The target is the sulfurtransferase TusD homolog from Haemophilus influenzae: MRYVIAVKSPIYGKQGAFLAYQFAESLIKKEHEISQIFFFQDGVSNGNALVYPANDEVNLQKHWQMFSITYNVPLHLCVAASQRRGVVDNLTTPTTAHYNLAEGFTIAGLGEFIAASLNADRVITL

The starting antibody Fv, with its heavy (HC) and light (LC) chains each numbered sequentially: VH: QVQLVQSGAEVKKPGASVKVSCKGSGYTFTDHPLHWVRQAPGQRLEWIGEIIIDFGLGKYNQKFKGRVTLTVDISASTAYMELSSLRSEDTAVYYCAREGFPTSMLQYFDIWGQGTLVTVSS VL: DVVMTQSPLSLPVTPGEPASISCRSSQSLLTSNGLNYLNWYLQKPGQSPQLLIYGASNRASGVPDRFSGSGSGTDFTLKISRVEAEDVGVYYCMQTLQTPYTFGQGTKVEIK

Every structure and binding effect described here is a computational prediction, not a measurement.

## HC positions 105 and 107

Do HC Met105 to Ser and HC Gln107 to Arg make the antibody bind better?

No, predicted binding is worse, and the start remains the running best. Serine gains a backbone hydrogen bond to target Arg122 but loses methionine's packing against target Phe23, Ser26, Leu27 and Lys30. HC Arg107 puts a like charge beside Arg122. Either CDR-H3 mutation could be responsible.

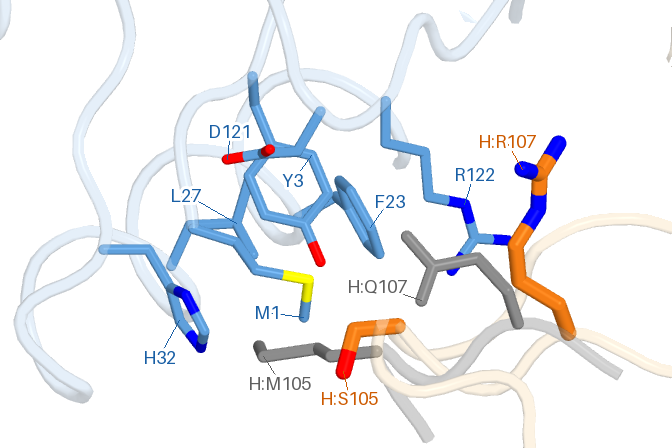
HC Met105 to Ser and Gln107 to Arg near target Phe23, Leu27 and Arg122, with old side chains gray, new ones orange and target residues blue. Throughout, dashed lines are the polar contacts of just the one model drawn; some don't hold up in repeat predictions, and the text doesn't count them.

## HC position 55

Does HC Phe55 to Leu help or harm?

Neither, by prediction, so it is dropped. In CDR-H2, phenylalanine nestles among target Ala6, Phe38, Phe40, Leu110 and Phe113. This candidate docks differently, with leucine against target Gln65, Ile69, Glu103 and Gly104, so the tie does not show that leucine suits the original hydrophobic patch.

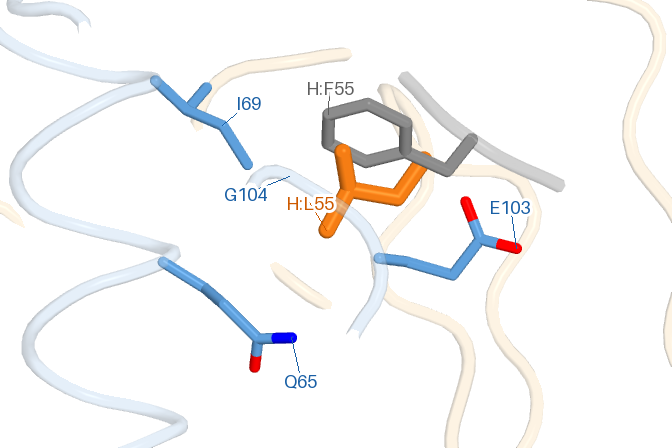
HC Phe55 to Leu near target Gln65, Ile69 and Glu103, the old binder overlaid on the new pose.

## HC position 59

Does HC Lys59 to Met push affinity up or down?

Predicted affinity hardly moves, and lysine stays. Its amine hydrogen-bonds to the target backbone at Ser117 and Ala120, which methionine's side chain cannot do. The antibody shifts pose, leaving methionine grazing target Asn59 and Lys62.

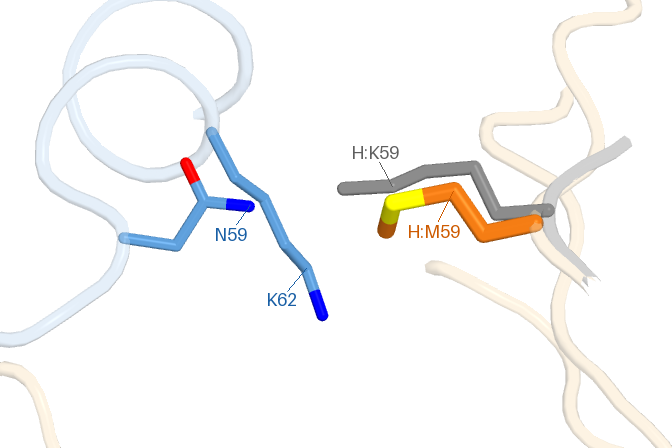
HC Lys59 to Met near target Asn59 and Lys62, overlaid in the new pose.

## HC position 99

Does HC Glu99 to His improve binding?

No, predicted binding is far worse, so glutamate stays. This CDR-H3 residue has no consistent target contact in the running best, yet with histidine the antibody cannot be placed reliably. The contacts do not explain the loss.

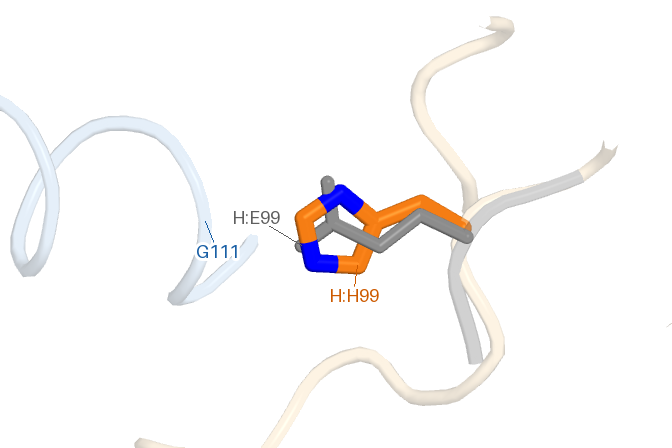
HC Glu99 to His near target Gly111, overlaid in the new pose.

## Tyrosine at HC 107

Is HC Gln107 to Tyr a help or a hindrance?

Neither, really: computed binding is similar, and the start stands. Glutamine rests against target Arg122. In a different pose, tyrosine lies against target Lys62 and His63, hydrogen-bonding to His63 and the Asn59 backbone.

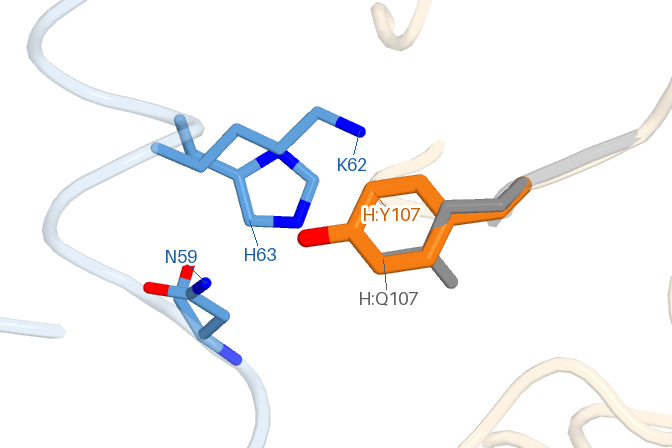
HC Gln107 to Tyr near target Asn59, Lys62 and His63, overlaid in the new pose.

## Alanine at HC 107

Which way does HC Gln107 to Ala move affinity?

Slightly up, by prediction, making this the running best. Alanine only brushes target Arg122, where glutamine packs, and HC Leu57 loses contact with target Leu118. These losses do not explain the gain, but glutamine appears dispensable.

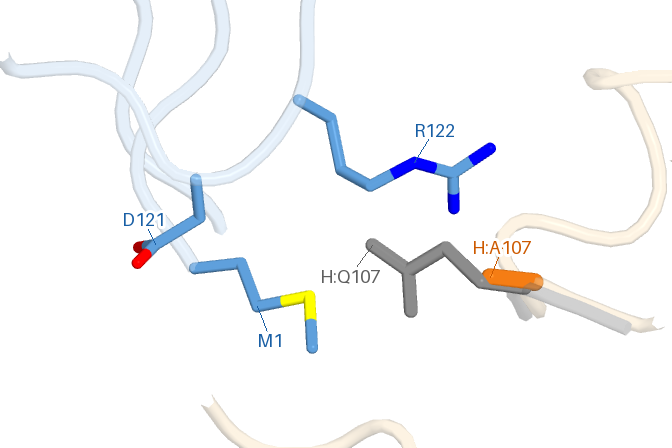
HC Gln107 to Ala near target Met1, Asp121 and Arg122.

## HC 103 and LC 33

Does the antibody bind better with HC Thr103 to Leu and LC Asn33 to Asp?

Yes, predicted binding goes up, and both carry forward. In CDR-H3, leucine keeps threonine's contact with target Phe23 and also reaches Leu126. In CDR-L1, aspartate loses a hydrogen bond to the target's Lys30 backbone, keeps one to His32 and packs against both. Added hydrophobic surface or a negative charge near Lys30 may help, but neither is tested alone.

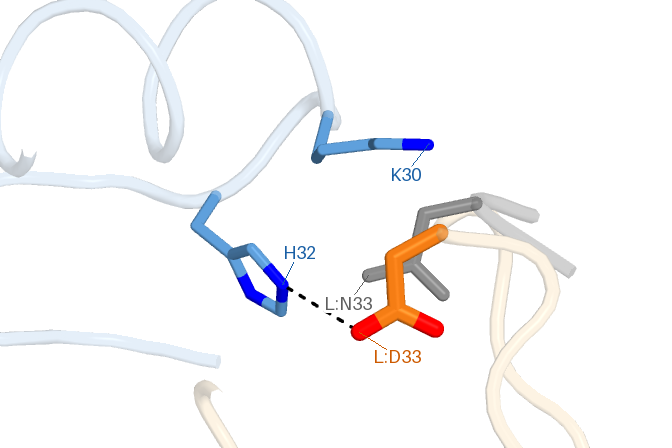
LC Asn33 to Asp beside target Lys30 and His32.

## LC position 31

Does LC Thr31 to Leu help or harm binding?

It harms predicted binding greatly and is set aside. Threonine, in CDR-L1, has no stable target contact, while leucine meets target Asp56 and Val58 in a different pose. That rearrangement makes a local cause hard to assign.

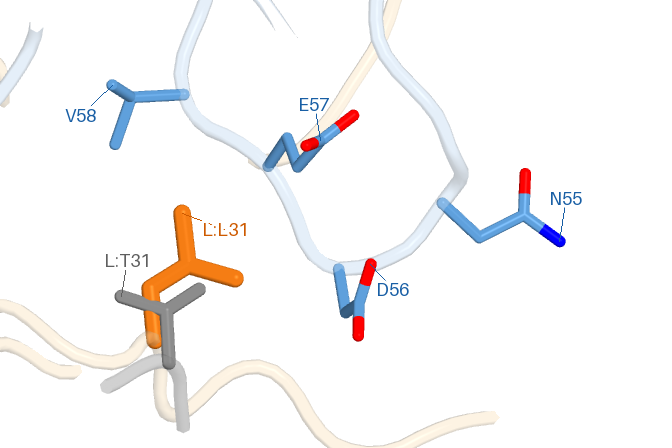
LC Thr31 to Leu near target Asp56 and Val58, overlaid in the new pose.

## HC 33, LC 31 and LC 97

Do HC Pro33 to Asn, LC Thr31 to Leu and LC Leu97 to Ile raise or lower affinity?

They raise predicted affinity, and this candidate becomes the running best. In CDR-H1, asparagine hydrogen-bonds to the backbone of target Val123, a strand residue, whereas proline has no lasting contact. LC Leu31 now packs against target Met1, which LC Ile97, like the leucine before it, only skims. The same Leu31 fares badly alone, so its effect seems to depend on context.

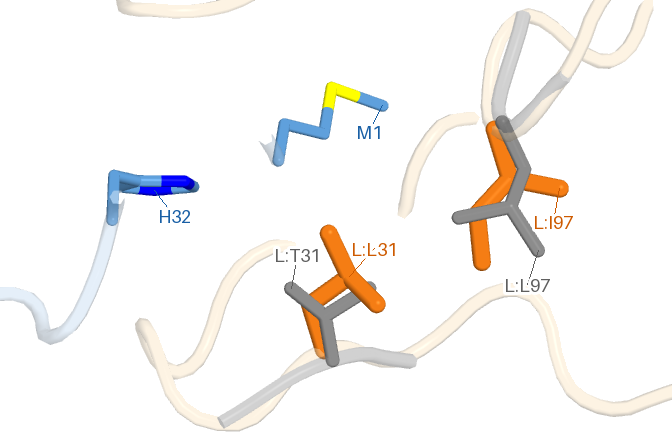
LC Thr31 to Leu and Leu97 to Ile near target Met1 and His32.

## HC 105, LC 31 and LC 97

Do HC Met105 to Gly, LC Leu31 to Glu and LC Ile97 to Leu strengthen binding?

No, modelled binding stays about the same, and none is kept. Glycine retains a backbone hydrogen bond to target Arg122 but loses that to Tyr3, along with methionine's packing on the Phe23 helix. Both LC positions keep their contact with target Met1. HC Glu99 loses a salt bridge that it now makes to Arg122, while LC Thr96 and Tyr101 gain hydrogen bonds there, perhaps compensating.

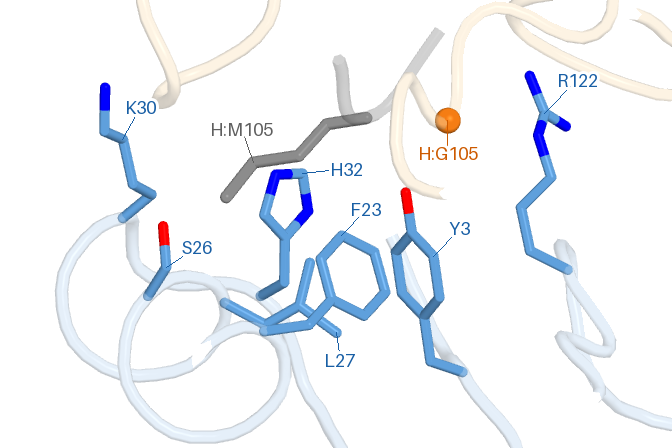
HC Met105 to Gly near target Tyr3, Phe23, Leu27 and Arg122.

## HC positions 55 and 59

Are HC Phe55 to Trp and HC Lys59 to Ala helpful or harmful?

Very harmful to predicted binding, so both are dropped. No reliable pose emerges. Tryptophan may be too bulky for the patch around target Phe38 and Phe113, and alanine cannot replace lysine's bonds to the target backbone or its packing on Leu118. Their shares of the loss are unknown.

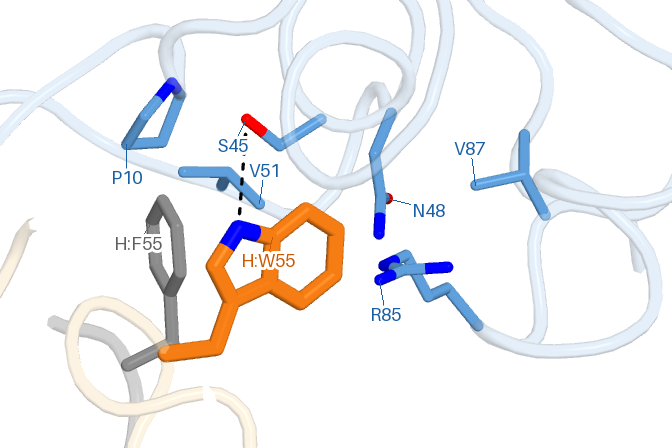
HC Phe55 to Trp near target Pro10, Val51 and Arg85, overlaid in the new pose.

## Leucine at HC 107

Does HC Ala107 to Leu send affinity up or down?

Neither direction, the prediction suggests, so alanine stays. Leucine sits more fully against target Arg122, but the HC Glu99 salt bridge to it disappears, as does the HC Met105 backbone bond to target Tyr3. These changes may cancel.

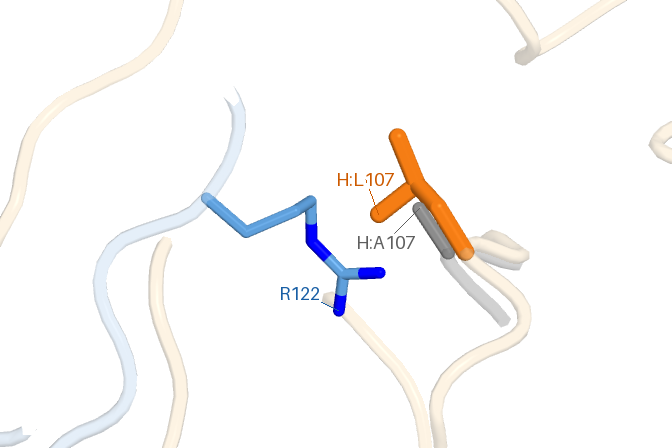
HC Ala107 to Leu beside target Arg122.

## HC 54 and LC 37

Do HC Asp54 to Ser and LC Tyr37 to Leu give tighter binding?

No, predicted binding is worse, and neither is adopted. In CDR-H2, serine still touches target Phe40 but forfeits aspartate's salt bridge to Lys8. Leucine keeps tyrosine's contact with target Met1. The lost charge pair is a plausible cause, though the mutations are not separated and the HC Glu99 salt bridge also goes.

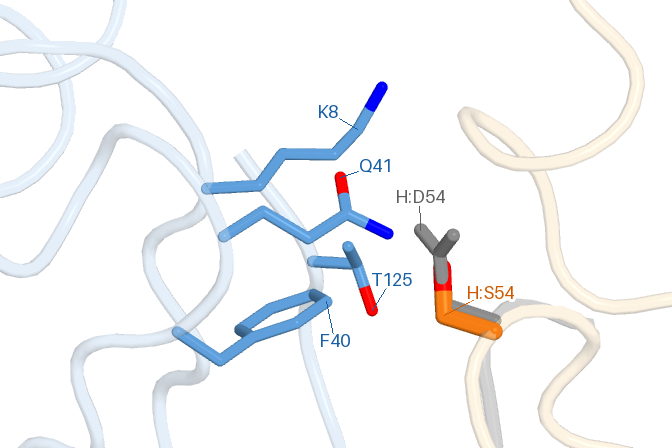
HC Asp54 to Ser near target Lys8 and Phe40.

## HC position 102

Does HC Pro102 to Val help or hurt?

Neither, in the prediction, so proline remains. In CDR-H3, it lightly touches target Phe23 and Ile124, and valine is similarly marginal against Ile124 and Thr125. Elsewhere, HC Asp54 gains contact with target Thr125 while HC Leu57 loses Leu118.

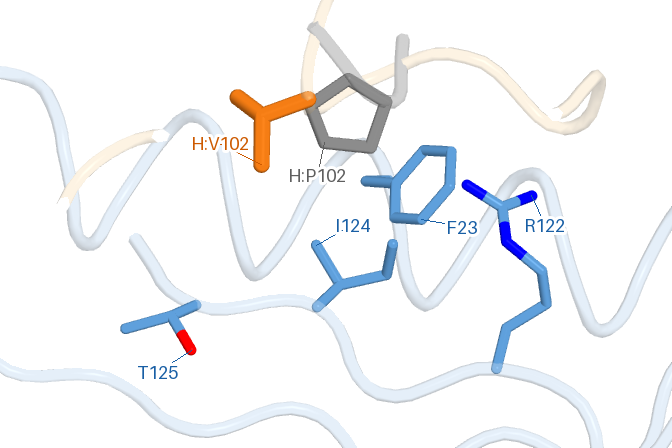
HC Pro102 to Val near target Phe23, Ile124 and Thr125.

## The overall best

The best design is: VH: QVQLVQSGAEVKKPGASVKVSCKGSGYTFTDHNLHWVRQAPGQRLEWIGEIIIDFGLGKYNQKFKGRVTLTVDISASTAYMELSSLRSEDTAVYYCAREGFPLSMLAYFDIWGQGTLVTVSS VL: DVVMTQSPLSLPVTPGEPASISCRSSQSLLLSDGLNYLNWYLQKPGQSPQLLIYGASNRASGVPDRFSGSGSGTDFTLKISRVEAEDVGVYYCMQTIQTPYTFGQGTKVEIK

It carries HC Pro33 to Asn, Thr103 to Leu and Gln107 to Ala, plus LC Thr31 to Leu, Asn33 to Asp and Leu97 to Ile. It is predicted to bind far better than the start, with a confidently modelled interface.

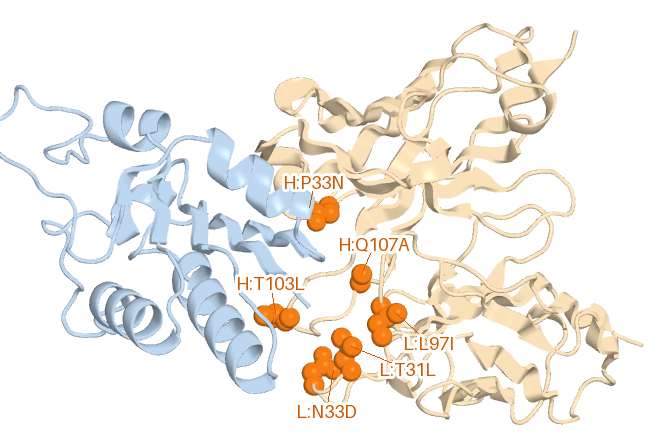
The final complex, target pale blue and binder pale orange, with mutated side chains as orange spheres.

What does this target want from a binder?

The predictions favor hydrophobic side chains on its nonpolar surfaces: HC Phe55 among target Phe38, Phe40 and Phe113, HC Ile52 on target Val123, HC Leu57 on target Leu118, and HC Leu103 and Met105 against the target's Phe23 helix. LC Leu31 and Tyr37 cover target Met1, although one candidate replaces both LC Leu31 and HC Met105 at little predicted cost.

They also favor complementary polar groups: HC Asp31 and Asp54 at target Lys8, HC Glu99 at target Arg122, and LC Asp33 by target Lys30 and His32, with HC Asn33 and Lys59 hydrogen-bonding to the target backbone. Alanine or leucine serves at HC 107.

The predictions disfavor histidine at HC 99 and LC Leu31 introduced alone. They also argue against HC Ser105 with Arg107, HC Trp55 with Ala59, and HC Ser54 with LC Leu37, pairs that give up packing or polar partners, or bring like charges together.